Designing an antibody Fv against UPF0213 protein VNG_2274C

The target was the UPF0213 protein VNG_2274C, or possibly one domain of it. Its site was a mostly helical, arginine-rich surface with a strand at one edge.

Target sequence: MHHVYVIECSDGTYYTGYTTDVQRRVAEHNAGDGAKYTRGRTPVTLRHTESFDSKSEAMRREYRIKQLSRAQKEALF

Starting Fv: VH: EVKLEESGGGLVQPGGSMKLSCVASGFTDEKYIINWVRQSPEKGLEWVAEILVLDEEDVTYYAESVKGRFTISSDKSKRSVYLQMNNLRAEDTGIYFCSLDLLLILYWGQGTLVTVSS VL: QAVVTQESALTTSPGETVTLTCRSSTGAVGLRLEANWVQEKPDHLFTGLIGGFTNRAPGVPARFSGSLIGDKAALTITGAQTDDEAIYFCALQGIRNPVFGGGTKLTVL

In silico complex, binder last:
């Protein structure tokens, strides 16, 4: 399974990513082993996930969610 | 100002091949989506193929009606996208547009006519 | 697989407000099934108006607005002008490629 997720960082900003294991990836972010953006912005909280049978669908959706405004992302939650 | 320019259309016999080009300019983003969409009187607007241009790899998608016959590709340095069309059929006749999906907005070129006829 | 349905034709008058709608056979329109609105004028001149439901393309007049009404996407033209006579297509997408409706012919008399 392929997942796109949105997390809220400690400063109230959002980060969108791709993973095959959402729980593990959130734990990696919170341990400082996630993305450069989230380093120093922990703890992060999971706000949204979407699951896909193929990586290509997930990559397309990740790209599209990254284009959304803050308000549009919040409407997914 | 975003601009798209299609080229390469013309008349071709059934079973023939043709390559369309799309040059996209007026934006600086390195990641974007280009679609090929065709218009015919019988079917209206029909999505044909898409390329999602990314840093390390591009991802391509095809309508079932063209899968195995059409191939979409890109040249990032020229901001160009190509549609190689093989084994053309009469039902592939139409005006072919490239459409850029950037920041959720669709930008369109002028179209190039493809006629598949004996 | 999804069928995108639009009104085939609508008539309005200059200065009036008109709303065009778009729905999917397979689910409610929303941020997982996003709407784009595109105008076609003669000869095959396509202009993207709205994407992501509500985002107006650069240079598109403020009289064009996109919204959700119930389970449908809507394009509203507030104060229609004679130049707004055109065919308006809805495209719905989200996870997969866009699917286009049949278009609404808007006549402004």
């Amino acid at each position: 399974m392929h997942h796109v997720y949105v997390i809220e960082c400690s400063d109230g900003t959002y980060y969108t990513g791709y993973t095959t294991d959402v729980q593990r990836r959130v734990a990696e972010h919170n341990a400082g082993d996630g993305a450069k953006y989230t380093r120093g912005r922990t703890p992060v909280t999971l706000r949204h996930t979407e699951s896909f049978d193929s990586k290509s669908e997930a990559m397309r959706r990740e790209y599209r969610i990254k284009q959304l405004s803050r308000a549009q992302k919040e409407a997914l939650f | 100002e975003v601009k798209l320019e299609e080229s390469g259309g013309g008349l071709v016999q059934p079973g023939g091949s043709m390559k369309l080009s799309c040059v996209a300019s007026g934006f600086t983003d390195e990641k974007y989506i280009i679609n090929w969409v065709r218009q015919s009187p019988e079917k209206g607007l029909e999505w044909v193929a898409e390329i999602l241009v990314l840093d390390e790899e591009d991802v391509t998608y095809y309508a079932e009606s063209v899968k195995g016959r059409f191939t979409i590709s890109s040249d990032k340095s020229k901001r160009s996208v190509y549609l190689q069309m093989n084994n053309l059929r009469a039902e592939d006749t139409g005006i072919y547009f490239c459409s850029l999906d950037l920041l959720l907005i669709l930008y369109w070129g002028q179209g190039t006519l493809v006629t598949v006829s004996s | 697989q999804a069928v995108v349905t639009q009104e085939s034709a609508l008539t309005t008058s200059p200065g009036e407000t008109v709303t065009l709608t778009c729905r999917s056979s397979t689910g409610a329109v929303g941020l997982r099934l996003e709407a784009n609105w595109v105008q076609e004028k003669p000869d095959h001149l396509f202009t993207g108006l709205i994407g992501g439901f509500t985002n107006r393309a650069p240079g598109v007049p403020a009289r064009f607005s996109g919204s959700l009404i119930g389970d449908k996407a809507a394009l509203t033209i507030t104060g229609a002008q004679t130049d707004d006579e055109a065919i308006y297509f809805c495209a719905l997408q989200g996870i997969r490629n866009p699917v286009f409706g049949g278009g609404t012919k808007l006549t402004v008399l």

All structures and outcomes here were model predictions, plausible but never verified by measurement. Binder residues are marked HC (heavy chain) or LC (light chain) and numbered sequentially along each chain; unmarked residues are the target's. Each trial was compared with the parent sequence, meaning the best design up to then.

1. The LC L31->N, LC G52->T variant was predicted to lose much of its affinity. In CDR-L1, the leucine had rested against Q72, A75 and L76 and made a backbone hydrogen bond to R61, while the CDR-L2 glycine's backbone had bonded to Q72. The variant could not be placed reliably, so any explanation was tentative, but asparagine may have suited that largely nonpolar patch poorly.

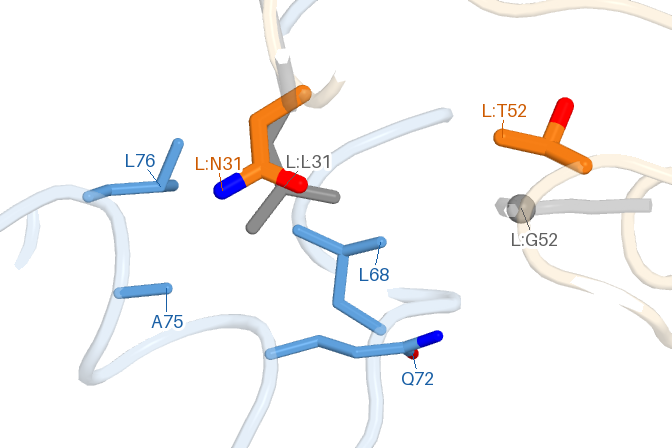
LC L31->N and LC G52->T near L68, Q72, A75 and L76, with old side chains gray, new ones orange and target residues blue. Dashes in these pictures mark polar contacts in a single prediction; only those that persist from model to model count as bonds in the text.

2. The LC E34->P, LC G94->Q variant's predicted affinity for the target decreased sharply. The CDR-L1 glutamate had formed salt bridges with R61 and R64, whereas neither new residue held a steady contact. LC L31 also lost its hold on R61 and L76. Removing an acid beside these arginines probably hurt, though the swaps were not separated.

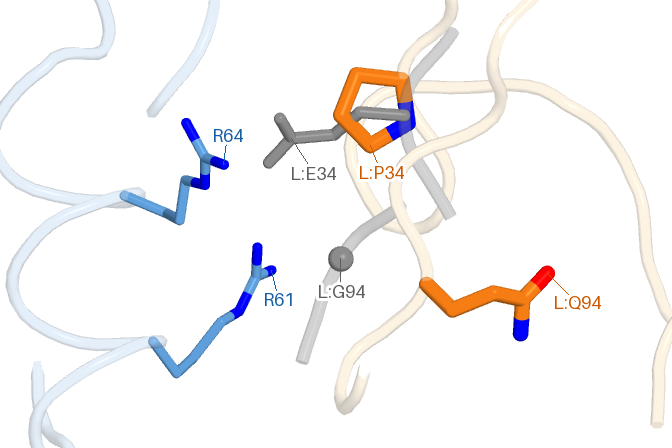
LC E34->P and LC G94->Q beside R61 and R64.

3. All told, the LC Q93->T, LC I95->R variant was expected to bind more weakly. In CDR-L3, the glutamine had hydrogen-bonded to R60 and lain against R64, but threonine only grazed them. Arginine kept isoleucine's contact with F52 and added a bond to the S51 backbone, while LC G52 lost its bond to Q72.

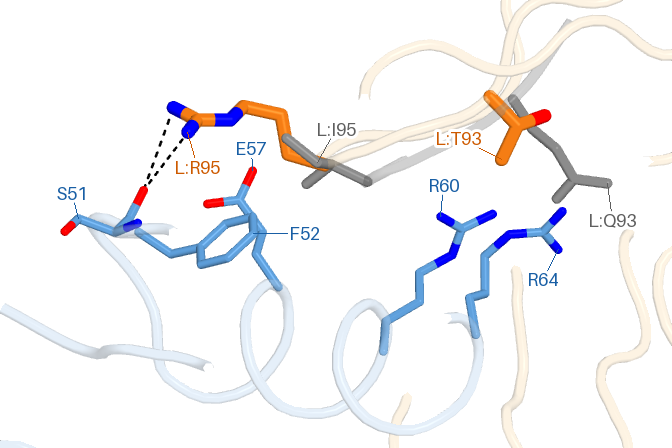
LC Q93->T and LC I95->R with S51, F52, E57, R60 and R64.

4. After HC L52->H and HC L103->Y, the binder showed a loss in predicted affinity relative to the parent sequence. Histidine in CDR-H2 sat against Y63 as leucine had, and the CDR-H3 tyrosine gained a backbone bond to Q67. However, LC Q93 lost its bond to R60, which may have outweighed the gains.

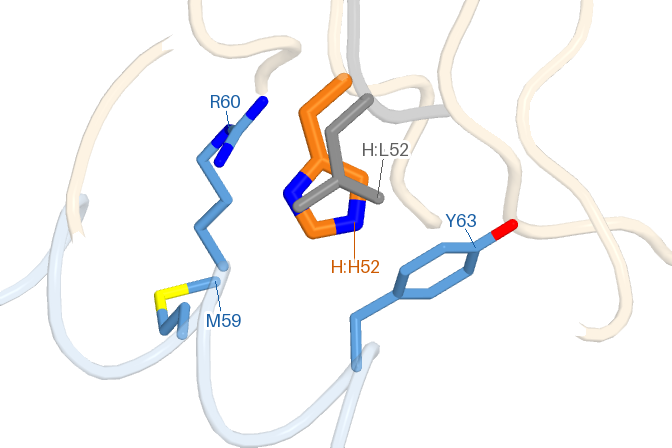
HC L52->H near M59, R60 and Y63.

5. The HC I33->M, LC T54->N variant gained predicted affinity and became the parent sequence. In CDR-H1, isoleucine had touched only Y63, while the longer, flexible methionine also reached R60. CDR-H3 gained backbone bonds to Y63 and Q67. The CDR-L2 asparagine, like threonine, merely brushed Q72, so methionine seemed the likelier contributor, although it was not tested alone.

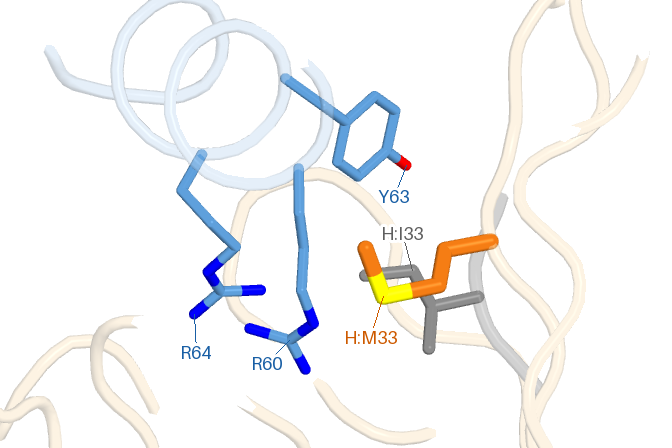
HC I33->M with R60, Y63 and R64.

6. The HC L52->Y variant's computed affinity decreased steeply. Tyrosine kept leucine's contact with Y63 and added M59, but HC V59 came away from S56. The large ring may have fitted awkwardly against the helix, despite touching more of it.

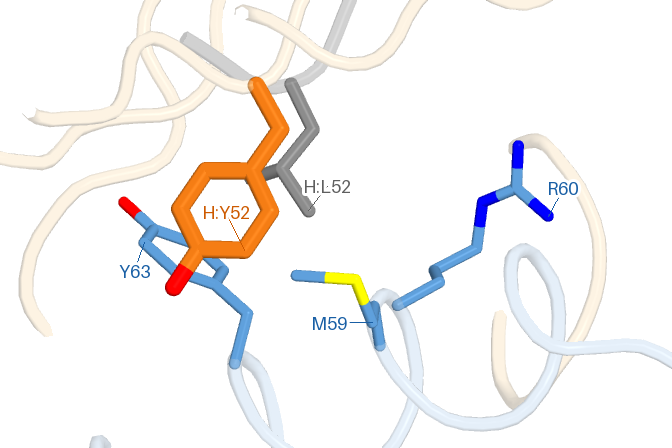
HC L52->Y beside M59, R60 and Y63.

7. All told, the LC E34->T variant was predicted to bind more weakly. A hydrogen bond to R64 replaced the salt bridges with R61 and R64, and contacts from HC M33 and LC Q93 to R60 disappeared. Together with trial 2, this suggested that the arginine pair needed a negative charge here.

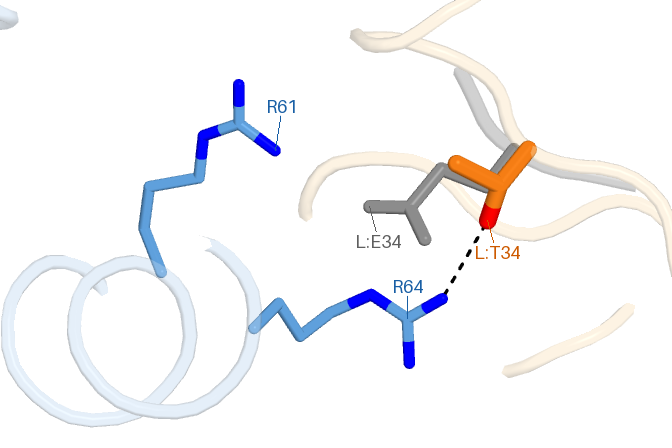
LC E34->T facing R61 and R64.

8. After LC P98->W, the binder showed a gain in predicted affinity, and the swap was carried forward. Proline in CDR-L3 had skimmed R60, and tryptophan only skimmed R60 and R64. New packing appeared elsewhere, with HC K31 on Y63, HC L52 on R60 and HC L54 on M59, so the benefit may have been indirect.

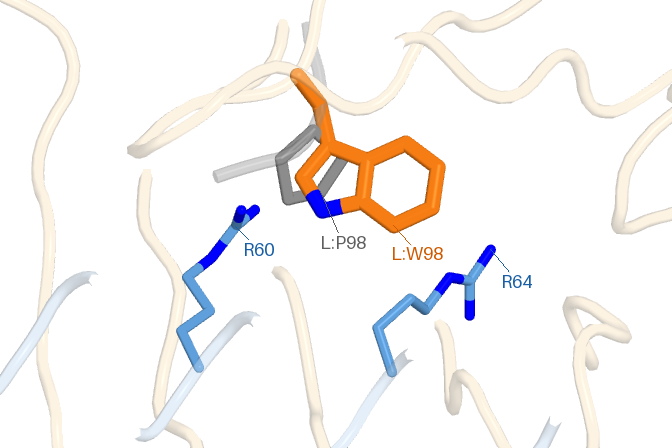
LC P98->W near R60 and R64.

9. The HC E30->D variant was predicted to keep about the same affinity, and the parent sequence stayed. Neither acid at this CDR-H1 position made lasting contact with the target, which probably explained why shortening it mattered little.

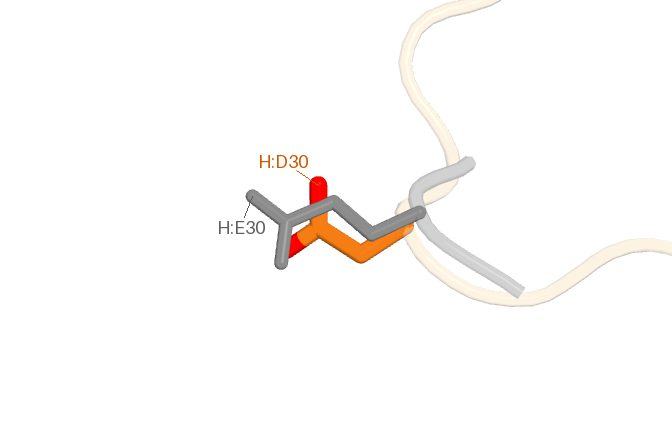
HC E30->D, with no target residue close enough to be drawn.

10. The HC I34->V, LC I95->R variant's modelled affinity was roughly maintained, and neither swap was kept. HC position 34 stayed out of contact. Arginine preserved isoleucine's packing on F52 and backbone bond to R60, and turned its contact with E57 into a salt bridge, without evident benefit.

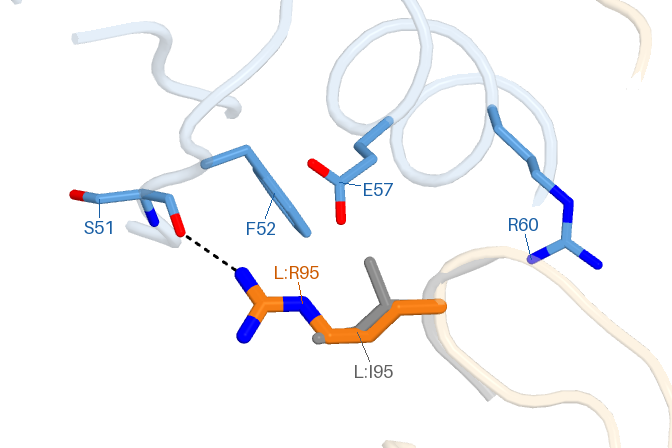
LC I95->R with S51, F52, E57 and R60.

11. All told, the HC E57->W, LC Q93->Y variant was expected to bind far more weakly. Tryptophan reached K55 and M59 from a CDR-H2 position that had lacked steady contact, and tyrosine kept the bond to R60 while adding packing on R64. Meanwhile HC K31, HC M33 and HC L104 lost packing on Y63, R60 and R64, respectively. The added bulk may have displaced them.

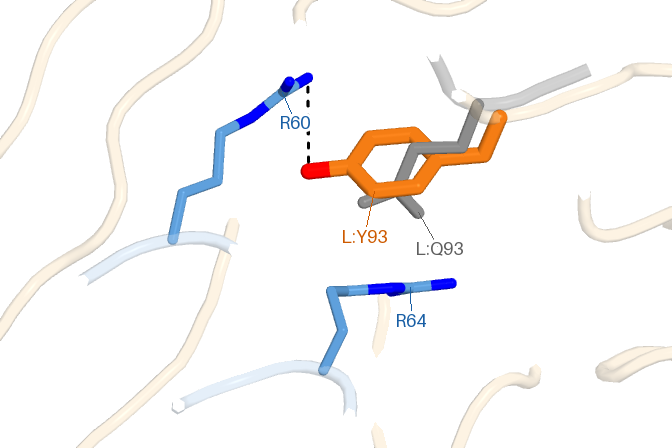
LC Q93->Y beside R60 and R64.

12. After HC D101->E and LC N36->G, the binder showed a large loss in predicted affinity. Glutamate in CDR-H3 retained aspartate's salt bridge with R64 and backbone bond to Y63, while glycine gave up only a faint contact with R64. Nearby packing on M59, Y63 and R64 changed, but the contacts did not explain so large a drop.

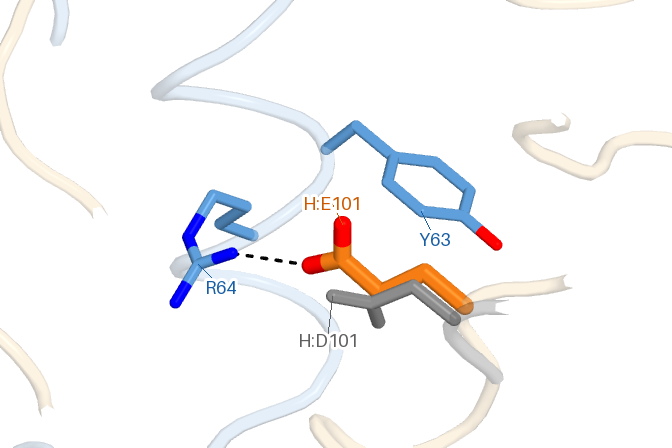
HC D101->E with Y63 and R64.

13. The LC I95->R variant, now tested alone, essentially kept its predicted affinity and was not adopted. Arginine again lay on F52, bonded to the S51 backbone and paired with E57. LC R96 lost its own salt bridge with E57, so one arginine may simply have stood in for the other.

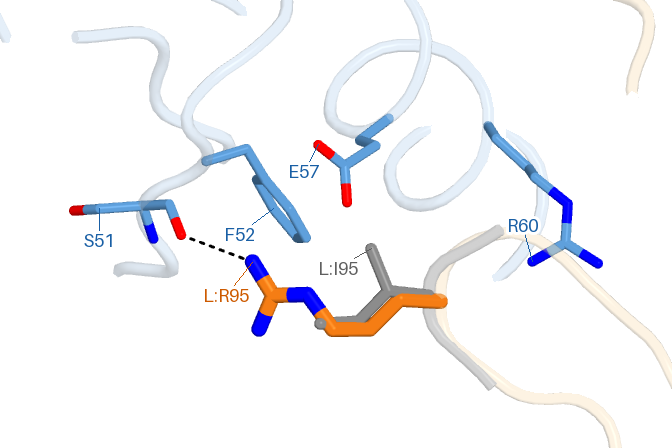
LC I95->R near S51, F52, E57 and R60.

14. The HC D101->S, LC Q93->T variant's predicted affinity increased, making it the parent sequence. Serine replaced the salt bridge to R64 with a hydrogen bond, threonine kept glutamine's bond to R60, and HC M33 now reached R64. The smaller side chains may have left more room around the arginines. Threonine had been part of the weaker pair in trial 3, so its effect perhaps depended on its surroundings.

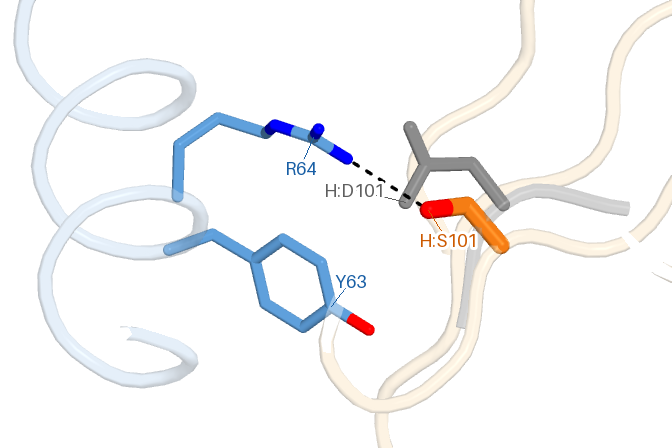
HC D101->S beside Y63 and R64.

15. All told, the HC E50->T, HC L52->I variant was predicted to bind much more weakly. The CDR-H2 glutamate had lain against R60 and formed a salt bridge with it, whereas threonine made no stable contact. Isoleucine still touched R60 and Y63, so the missing acid was the likelier cause, though this was not isolated.

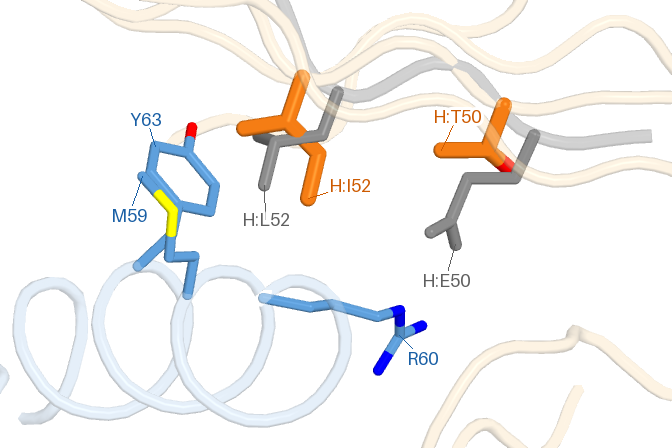
HC E50->T and HC L52->I with M59, R60 and Y63.

16. After HC L52->N and HC E57->I, the binder showed a loss in predicted affinity relative to the parent sequence. Asparagine hardly reached R60 and Y63, where leucine had packed, and HC M33 lost Y63 too. Isoleucine settled against M59, which glutamate had only grazed, but this apparently did not compensate.

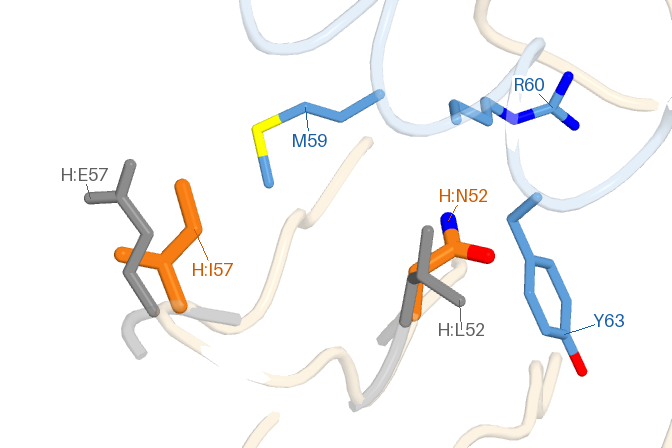
HC L52->N and HC E57->I near M59, R60 and Y63.

The best design came from trial 14 and carried HC I33->M, HC D101->S, LC T54->N, LC Q93->T and LC P98->W. It was predicted to bind far more strongly than the starting Fv, with a confidently modelled interface.

Final Fv: VH: EVKLEESGGGLVQPGGSMKLSCVASGFTDEKYMINWVRQSPEKGLEWVAEILVLDEEDVTYYAESVKGRFTISSDKSKRSVYLQMNNLRAEDTGIYFCSLSLLLILYWGQGTLVTVSS VL: QAVVTQESALTTSPGETVTLTCRSSTGAVGLRLEANWVQEKPDHLFTGLIGGFNNRAPGVPARFSGSLIGDKAALTITGAQTDDEAIYFCALTGIRNWVFGGGTKLTVL

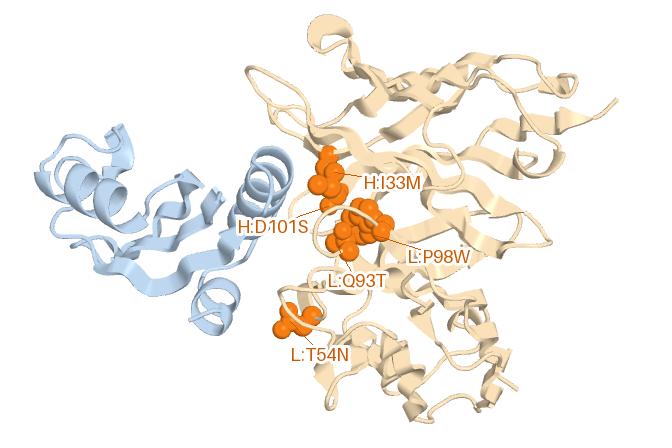
The final complex, with the target pale blue, the binder pale orange and side chains that differ from the start as orange spheres.

The predictions favored a binder built around R60, R61 and R64, with acids at HC 50 for R60 and LC 34 for R61 and R64. Small polar side chains at HC 101 and LC 93 worked together as hydrogen-bond partners. Methionine at HC 33 and leucine at HC 52 covered Y63 and the stem of R60, and tryptophan at LC 98 lay against R64 in the final model. At the edges, the predictions favored keeping LC L31 on the A75 and L76 patch and LC G52 beside Q72, while LC 95 accepted isoleucine or arginine over F52.

They argued against removing the HC 50 or LC 34 acid, or replacing HC L52, since every variant that did so fared worse. Extra bulk or an additional salt bridge did not reliably improve predicted binding, particularly when existing contacts were lost in exchange.